The target is the large ribosomal subunit protein uL24 from an archaeon, a protein that helps build the ribosome's large subunit; the sequence shown may be one domain of it. The binder is a 65-residue minibinder made of three helices. Nothing below was measured: the structures and the binding effects alike are computed predictions.

Target sequence: MKKTTSQQARKQRKWRANAPLHKRQKMVSAPLSEEIKKKYKRNALPVRKKDTVKIMRGNMRGHTGEVVRVDLKTLKIFVHGVTAKKADGKDKERPIDPSNVQIIELSEEDKKRREVLSRKLEAK

Starting binder sequence: GPEEREIARLSREIQRLLDRLIEASQDEAYDFFMLVIEAAEEGGLTIEQMRRLVRMMREALRRNQ

Folding the sequences together gives this model.
Amino acid sequence: MKKTTSQQARKQRKWRANAPLHKRQKMVSAPLSEEIKKKYKRNALPVRKKDTVKIMRGNMRGHTGEVVRVDLKTLKIFVHGVTAKKADGKDKERPIDPSNVQIIELSEEDKKRREVLSRKLEAK
Amino acid sequence: GPEEREIARLSREIQRLLDRLIEASQDEAYDFFMLVIEAAEEGGLTIEQMRRLVRMMREALRRNQ
């Protein structure tokens, strides 16, 4: 048998995340618009800060706005222009379930930041 | 095996660190979360990469305390 180092490298165990992380990914993901689906060949992506989304359900249906933040603890997003008044009269950001929005424009800034972290992870 | 046990240990530590980062800095927590998800889609992380990730997350926590 011709022995190569590539066969031993392929036997190295790898971690592909676990069920809680995959569930969190699913819970924070939203469908993509048809234009973005064609470009990225995917149906959905995790919602990111500064993405532009369209609200697809509820009384704000049709509203388009920029995601101002994503809460990974509650798995809710907050969209510019989507607020509710509190009892004290102040406007408070209204949490939105990612399943009720559609991503219509993706942010490039978060991708650059993750590329820096990815390089650090791959460095020897 | 020993590799599976080490991966399980590192997996639990990464989850614990992510939960702490979510409390300390949602933006940094999101960056690490997406790094893990993207790496998983690209074939996963080796044990060495998981150890490096733990170190990076611990450093991020220190910066936010």

The target's site is strongly basic, with greasy patches between the charges. One part is the loop around R13, K14 and W15, next to the helix carrying L21, R24 and Q25. Another is the stretch with P46, R48, K49, V70, L72 and K73. The third is the late helix with D110, R113, R114, L117 and L121. Binder helix 1 lies along the first part and reaches K73, helix 2 runs through the middle of the site, and helix 3 meets the end of the late helix.

Each step tries one or two changes on the reference, the best design so far. At first, that is the starting binder.

## Step 1: I22W

How does the I22W variant fare against the target compared with the reference? It is predicted to fare worse, so the starting design stays the reference.

I22 sits late in helix 1, where it rests against the target's L72 and K73. W22 keeps L72 but trades K73 for M27. Nearby, the binder's Q26 loses its H-bonds to D71 and to the backbone of L72, and Y30 loses its H-bond to the backbone of V47. The larger ring probably disturbs these neighbours, and new packing on P46 by Y30 and F33 doesn't seem to make up for it.

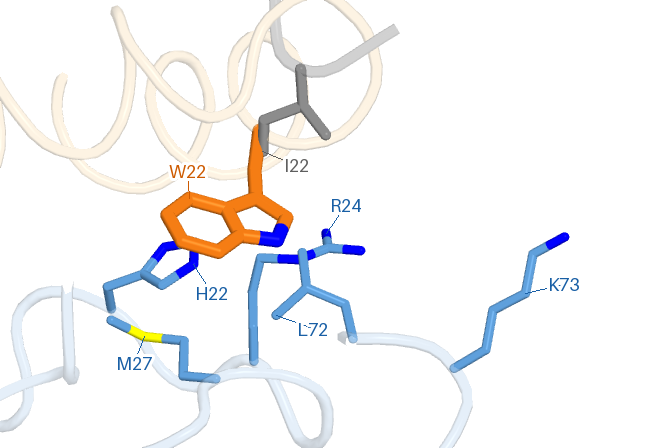
Close-up of I22W, with the old side chain in gray, the new one in orange and target residues H22, R24, M27, L72 and K73 in blue. The close-ups each come from a single predicted structure, whose polar contacts are dashed; the text follows the consensus of the predictions, so the two can differ.

## Step 2: T46Y

Does T46Y weaken or strengthen the binder's grip on the target? The prediction is that it weakens it, and the reference doesn't change.

T46 lies in the loop between helices 2 and 3, against the target's Q12 and K14. Y46 touches the same two residues, while the binder's Y30 gains contact with V47 and L45 gains contact with W15. On paper nothing is lost, so the contacts don't explain the drop. They do show that a longer contact list need not mean a better predicted binder.

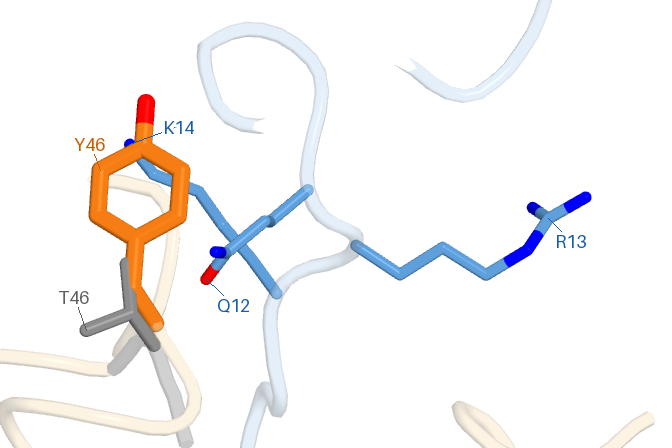
Close-up of T46Y, with target residues Q12, R13 and K14.

## Step 3: T46H

What does T46H, at the same loop position, do to affinity for the target? By prediction it leaves it about where it was, and the starting design remains the reference.

H46 gives up the contact with the target's K14 but forms an H-bond to Q12 and still packs against it. L45 also gains contact with W15. A plausible reading is that the new polar contact offsets the lost one, since histidine can H-bond with a polar partner such as glutamine.

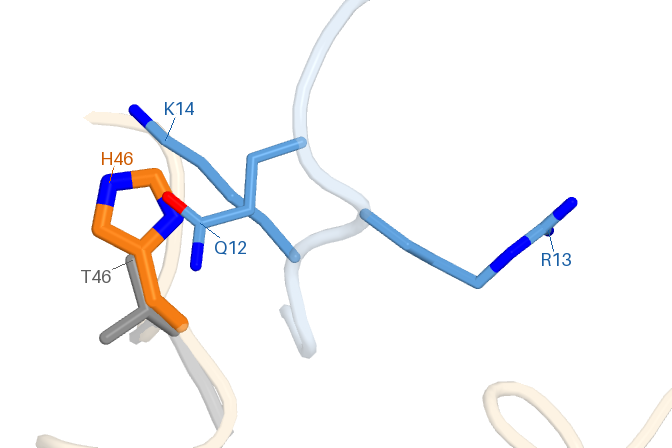
Close-up of T46H, with target residues Q12, R13 and K14.

## Step 4: I14V and M34Q

Do I14V and M34Q, made together, strengthen how the binder holds onto the target? No, binding is predicted to get weaker, and the reference stays put.

I14, in helix 1, packs against the target's W15, and the smaller V14 still does. M34, in helix 2, lies against P46 and R114; Q34 keeps R114 but loses P46. The binder's S11 also loses its H-bond to N18. Swapping a greasy side chain for a polar one beside a proline is a likely cost, but the two changes came together and their shares can't be separated.

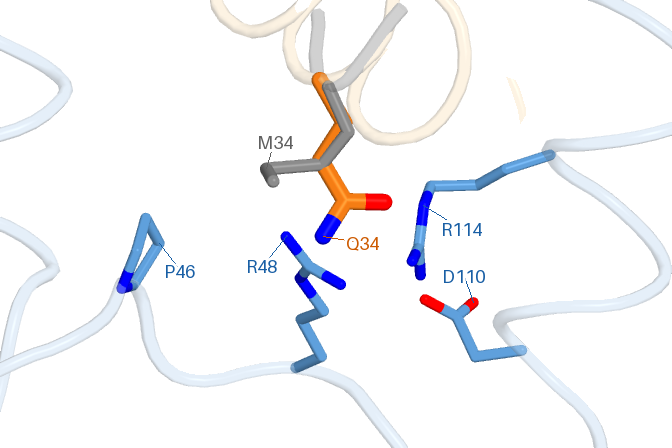
Close-up of M34Q, with target residues P46, R48, D110 and R114.

## Step 5: E41P

Does binding survive E41P intact? No, the model expects it to weaken, so the starting design is still the reference.

E41 is near the end of helix 2, with an H-bond to the target's Q25 and a salt bridge with R42. P41 has neither, and makes no lasting contact of its own. Elsewhere S11 loses its H-bond to N18, F33 loses V28 and A40 loses R16, while L45 gains W15. The likely reason is simple: proline's side chain has no charge to offer an arginine.

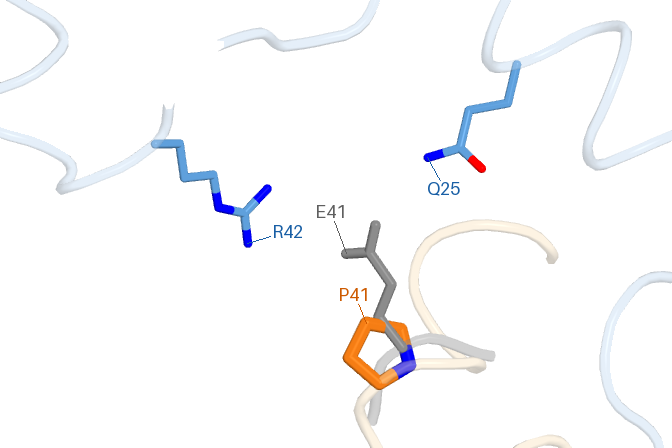
Close-up of E41P, with target residues Q25 and R42.

## Step 6: E23W and I37F

Does the variant with both E23W and I37F show enhanced affinity over the reference? No, its predicted affinity is diminished, and the reference holds.

E23, at the end of helix 1, both packs against the target's K73 and pairs with its charge. W23 keeps only the packing. I37, in helix 2, nestles against L21 and Q25; F37 keeps Q25 but swaps L21 for P46. F33 loses L21 too, and E41 loses its H-bond to Q25. Losing a negative charge beside a lysine probably hurts, though the pair of changes leaves the blame undivided.

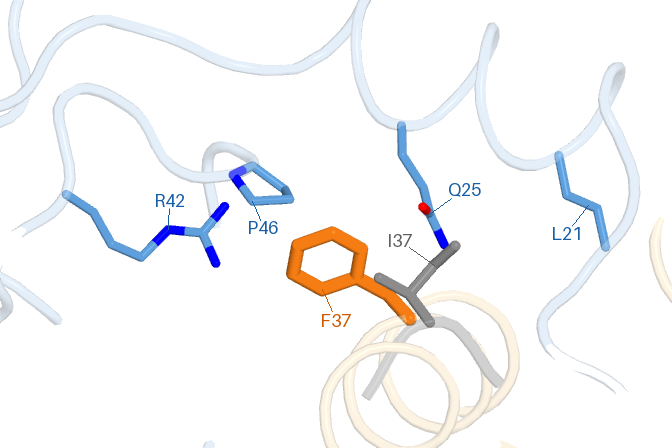
Close-up of I37F, with target residues L21, Q25, R42 and P46.

## Step 7: Q15N and Q26P

How does the variant carrying Q15N and Q26P compare with the reference? It is predicted to fare better, and both changes are carried forward into a new reference.

Q15, in helix 1, packs against the target's L21, while N15 makes only marginal contact with N18 and L21. Q26, at the start of helix 2, has H-bonds to D71 and to the backbone of L72; P26 has no lasting contact. E3 also stops packing on R13. The contacts therefore don't explain the gain. One possibility is that proline, which is often at home in a helix's first turn, steadies the binder itself. Neither change was tried alone, so neither can take the credit.

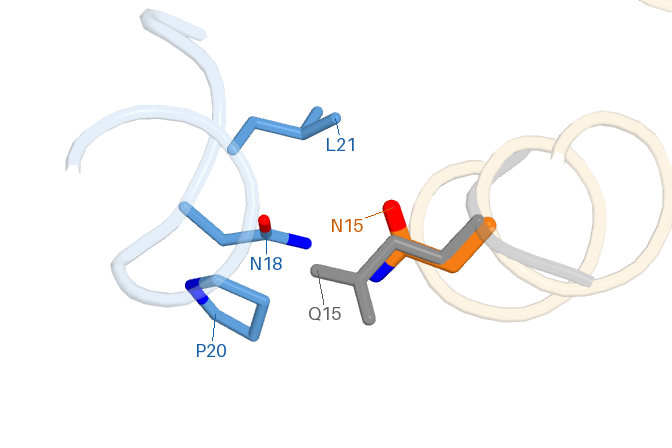
Close-up of Q15N, with target residues N18, P20 and L21.

## Step 8: E23R and D31S

Do E23R and D31S together weaken or strengthen the binder's grip? They are predicted to weaken it greatly, and the reference from step 7 stays.

E23 has a salt bridge with the target's K73; R23 puts a positive charge close to that same lysine. D31, in helix 2, has a salt bridge with R113 but also sits near D110, another acid. S31 still touches R113 but can't pair with its charge. On a surface this basic, trading two acids for a base and a neutral residue is probably costly, though how the loss divides is unknown.

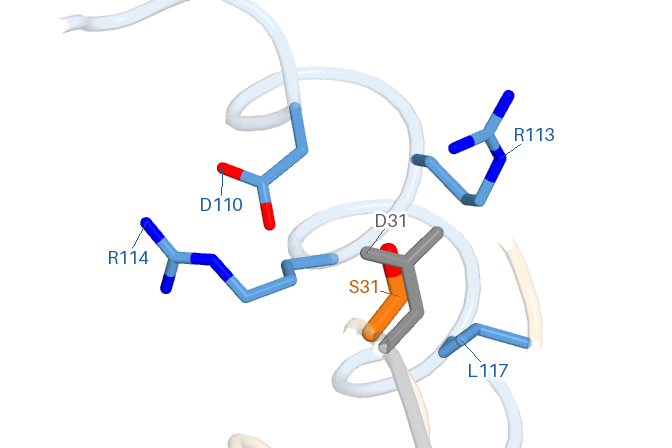
Close-up of D31S, with target residues D110, R113, R114 and L117.

## Step 9: V36L

What does V36L do to affinity for the target? It is predicted to reduce it, so the reference is unchanged.

V36, in the middle of helix 2, packs against the target's W15. L36 does too, and adds L21. Yet S11 and I14 both lose their packing on W15, and E38 loses its salt bridge with R48. E3, I7 and D31 each gain a contact, with R13, K14 and R113. The likeliest reading is that the slightly larger side chain crowds the neighbours that share W15.

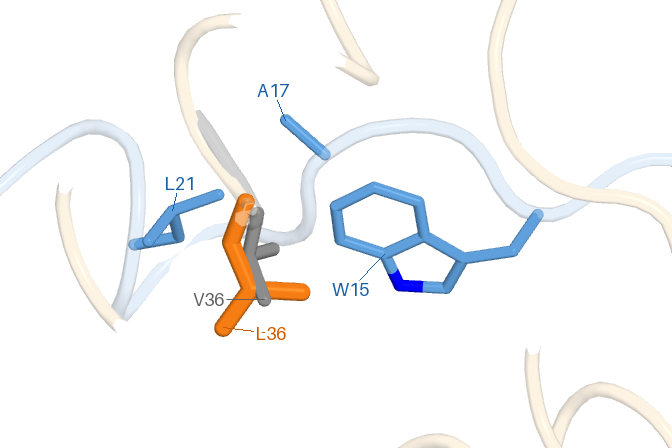
Close-up of V36L, with target residues W15, A17 and L21.

## Step 10: F33I and Q49R

Do F33I and Q49R strengthen how the binder holds on? No, binding is predicted to be far weaker, and the reference stays as it was.

F33, in helix 2, touches the target's L21, R24, Q25, V28 and L72. I33 reaches only M27. Q49, in helix 3, sits at the edge of L121 and E122, and R49 remains marginal beside L121. The whole binder also shifts on the target, with I7 leaving R13 and W15. Losing a large aromatic ring from a greasy pocket is the probable main cost, but Q49R can't be ruled out as a contributor.

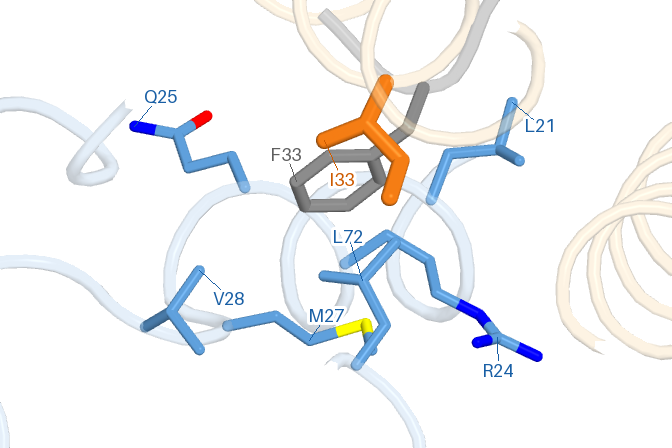
Close-up of F33I, with target residues L21, R24, Q25, M27, V28 and L72.

## Step 11: G44Y

Does binding survive G44Y intact? No, it is predicted to weaken greatly, and the reference is kept.

G44 is in the loop after helix 2, only brushing the target's K14, W15 and R16. Y44 makes no lasting contact at all, and T46 loses K14. Gains appear elsewhere: E3 pairs with R13, D31 packs against R113 and L45 against W15. Those gains don't match the outcome. Perhaps the loop needs glycine's small size and flexibility, which any side chain would restrict.

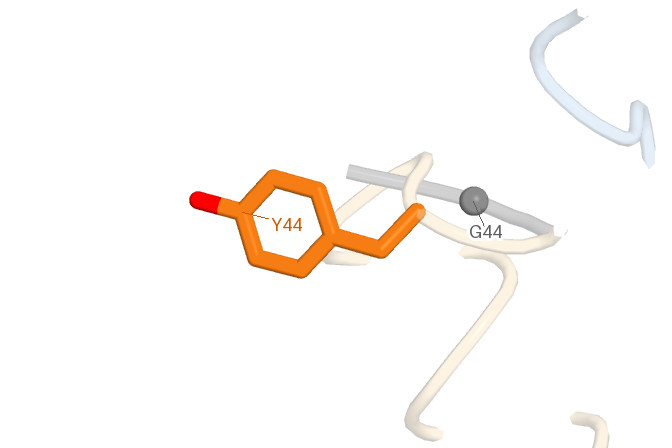
Close-up of G44Y, with the old binder laid onto the new pose and no target residue close enough to be drawn.

## Step 12: Q49W

Does the Q49W variant, a single change this time, show enhanced affinity over the reference? No, its predicted affinity is much diminished, and the reference stands.

W49 packs firmly against the target's L121, where Q49 had only light contact with L121 and E122. At the other end of the interface, however, E4 loses both its packing and its salt bridge with R13, and I7 loses R13 as well. A bulky ring here probably gains its local contact at the expense of how the rest of the binder sits.

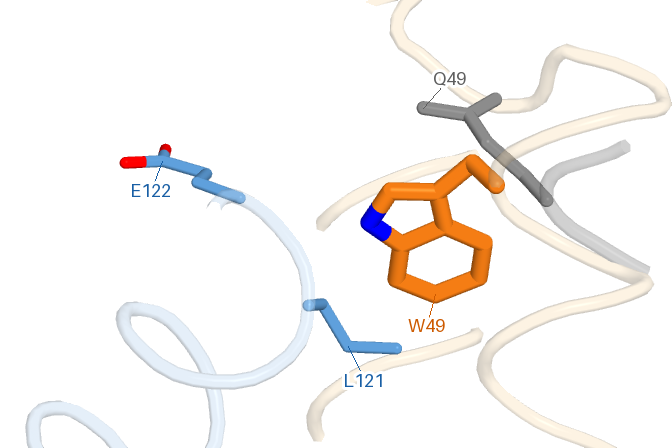
Close-up of Q49W, with target residues L121 and E122.

## Step 13: L35V

How does L35V fare against the reference? The prediction puts the two about level, so the change isn't carried forward.

L35, in helix 2, packs against the target's L117, S118 and L121. The shorter V35 keeps L117, loses the other two and picks up R114. The side chain remains greasy and still covers L117, which may be why so little changes.

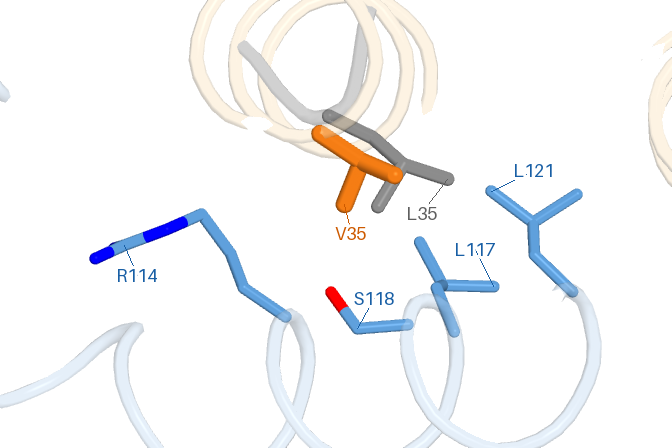
Close-up of L35V, with target residues R114, L117, S118 and L121.

## Step 14: I47M

Does I47M weaken or strengthen the grip on the target? It is predicted to strengthen it, and the variant becomes the new reference, now carrying Q15N, Q26P and I47M.

I47, at the start of helix 3, has no lasting contact with the target, and M47 comes only marginally near R13. The visible gains are in other residues: E3 packs against R13 and pairs with its charge, and L45 reaches L121. An added acid–arginine pair would suit this basic surface, but the contacts don't show how a change at position 47 brings it about.

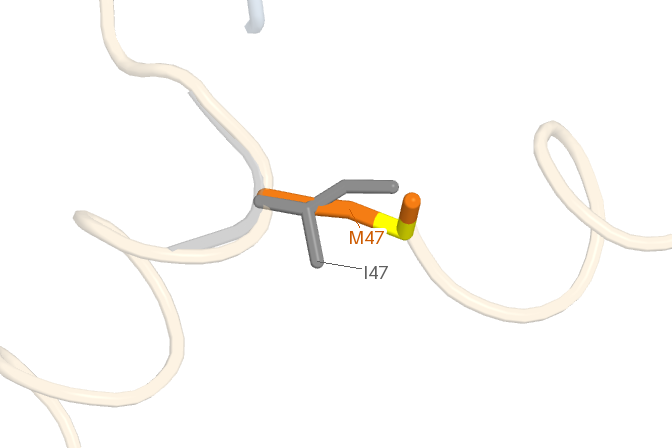
Close-up of I47M, with no target residue close enough to be drawn.

## Step 15: I7T and I22L

What do I7T and I22L, made together, do to affinity? They are predicted to reduce it sharply, and the reference remains the step 14 design.

I7, early in helix 1, packs against the target's R13 and W15; T7 keeps only W15. I22 rests on L72 and K73, whereas L22 moves to K26 and M27. E3 loses R13 entirely, and E4 no longer packs on it. New contacts from D31 to R48 and M34 to R114 don't appear to compensate. The smaller, more polar T7 probably grips less well, but the part played by I22L is unresolved.

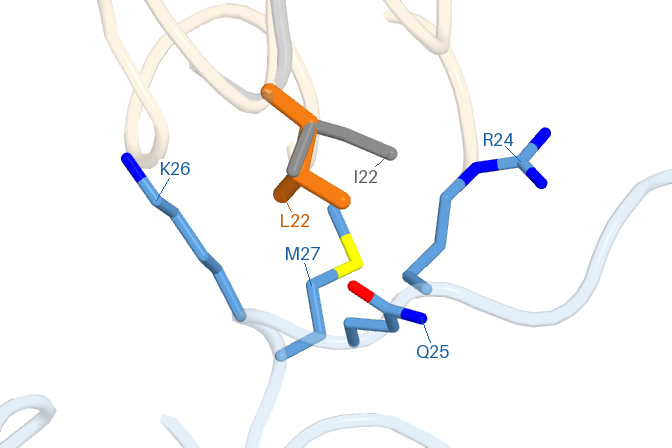
Close-up of I22L, with the old binder laid onto the new pose and target residues R24, Q25, K26 and M27.

## Step 16: D31Y and L53V

Do D31Y and L53V strengthen the binder's hold? No, binding is predicted to get weaker, and the reference is unchanged.

Y31 has an H-bond to the target's D110 and packs against D110, R113, R114 and L117, more than D31 touched. But D31's salt bridge with R113 is gone. In helix 3, L53 and V53 are equally marginal beside L121. I37 loses L21 and L45 loses L121. The missing negative charge may matter more than the extra packing, though the two changes aren't separated.

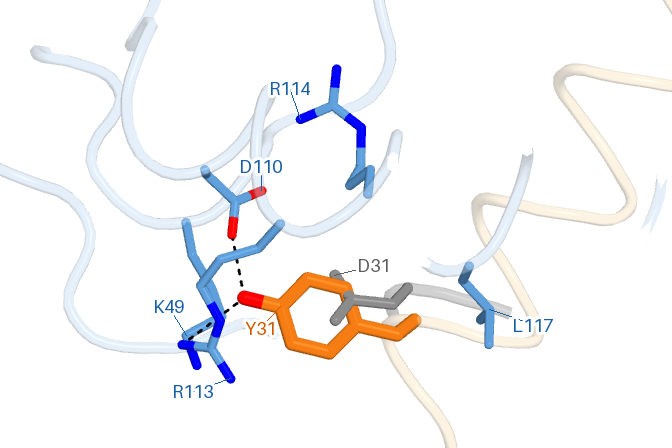
Close-up of D31Y, with target residues K49, D110, R113, R114 and L117.

## Step 17: E41P

E41P returns, now on the newer reference. Does binding survive it intact this time? No, it is predicted to weaken greatly, and the reference stays.

Once more P41 loses the H-bond to the target's Q25 and the salt bridge with R42. E4 stops packing on R13 and L45 loses L121, while V36 gains A17. The same inference applies as in step 5: an uncharged proline can't replace an acid that faces an arginine.

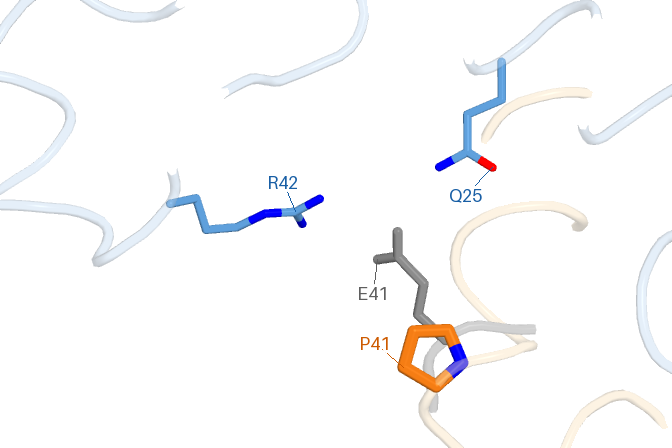
Close-up of E41P on the later reference, with target residues Q25 and R42.

## Step 18: D31N and R52D

Does the variant with D31N and R52D show enhanced affinity? No, its predicted affinity is far lower, and the reference holds.

N31 is close to D31 in size but uncharged. It has only light contact with the target's D110, R113, R114 and L117, and the salt bridge with R113 disappears. R52, in helix 3, packs against L121 and A123 and has an H-bond to the backbone of A123; D52 merely grazes L121. E38 also loses its salt bridge with R48. Both sites lose real contacts, so both may contribute.

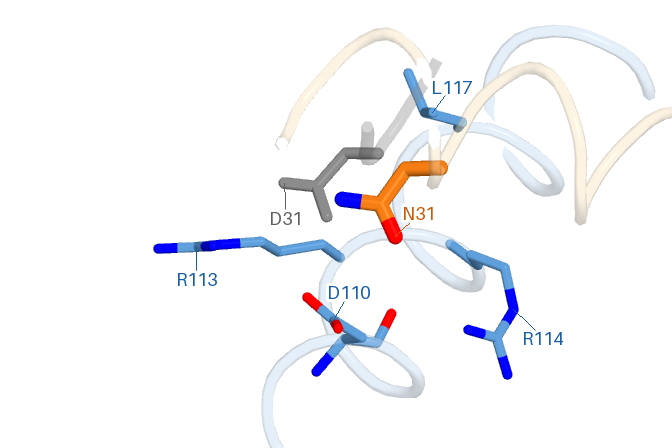
Close-up of D31N, with target residues D110, R113, R114 and L117.

## Step 19: I22H

How does I22H compare with the reference? It is predicted to fare far worse, so the reference is not replaced.

H22 keeps the target's L72 and K73 and adds packing and an H-bond with D71. The only listed loss is L45's contact with L121. Locally this looks like a gain, so the contacts don't account for the result. A polar ring may simply suit this greasy spot less well than isoleucine.

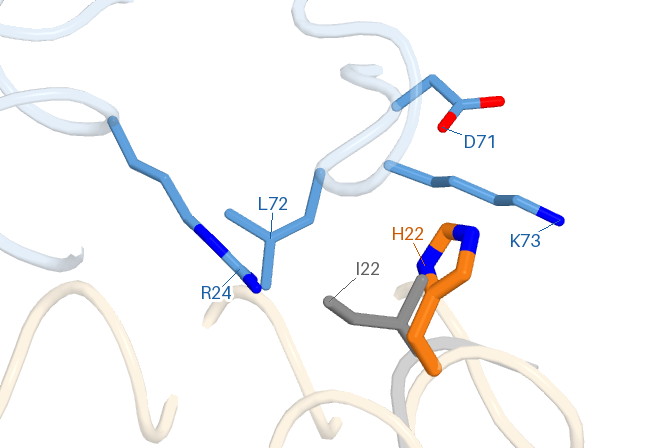
Close-up of I22H, with target residues R24, D71, L72 and K73.

## The best design

The best design overall is the one from step 14, with Q15N, Q26P and I47M. It is predicted to bind far better than the starting design.

Final binder sequence: GPEEREIARLSREINRLLDRLIEASPDEAYDFFMLVIEAAEEGGLTMEQMRRLVRMMREALRRNQ

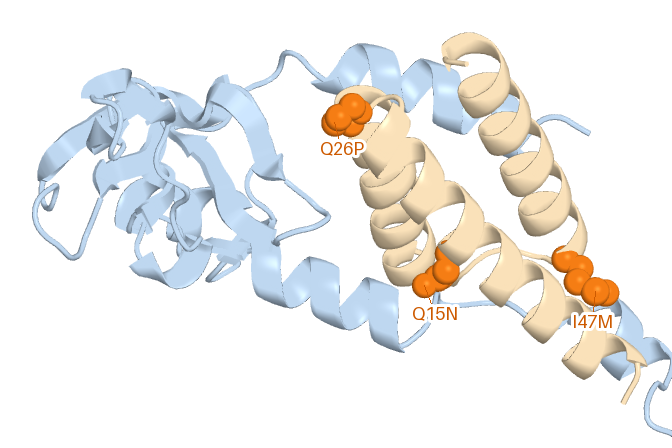
The whole final complex, with the target in pale blue, the binder in pale orange and the side chains that differ from the start as orange spheres.

## What this target wants from a binder

The predictions favor acids facing the target's many bases. In the final model, E3 and E4 pair with R13, D19 with R24, E23 with K73, D27 with K49, D31 with R113, E38 with R48 and R114, and E41 with R42. The evidence is clearest at E41, where proline alone is predicted to hurt on two different references. At D31, serine, tyrosine and asparagine all come out worse, though always beside a second change. E23 carries the same caution.

Between the charges, the predictions favor greasy side chains of the right size. I7, I14 and V36 gather around W15, F33 fills the space by L21, V28 and L72, and I22 covers L72 and K73. At position 22, both tryptophan and histidine are predicted to be worse on their own. V36 doesn't welcome even leucine, while L35 tolerates valine.

Some places are best left unfilled. Tyrosine at G44 and tryptophan at Q49 are each predicted to cost a great deal, and T46 accepts histidine but not tyrosine. The changes that help, Q15N with Q26P and then I47M, add almost no direct contact themselves. So the advice is to keep the acids and the fitted greasy core, to avoid bulk in the loop and at its edges, and not to judge a change by its new contacts alone.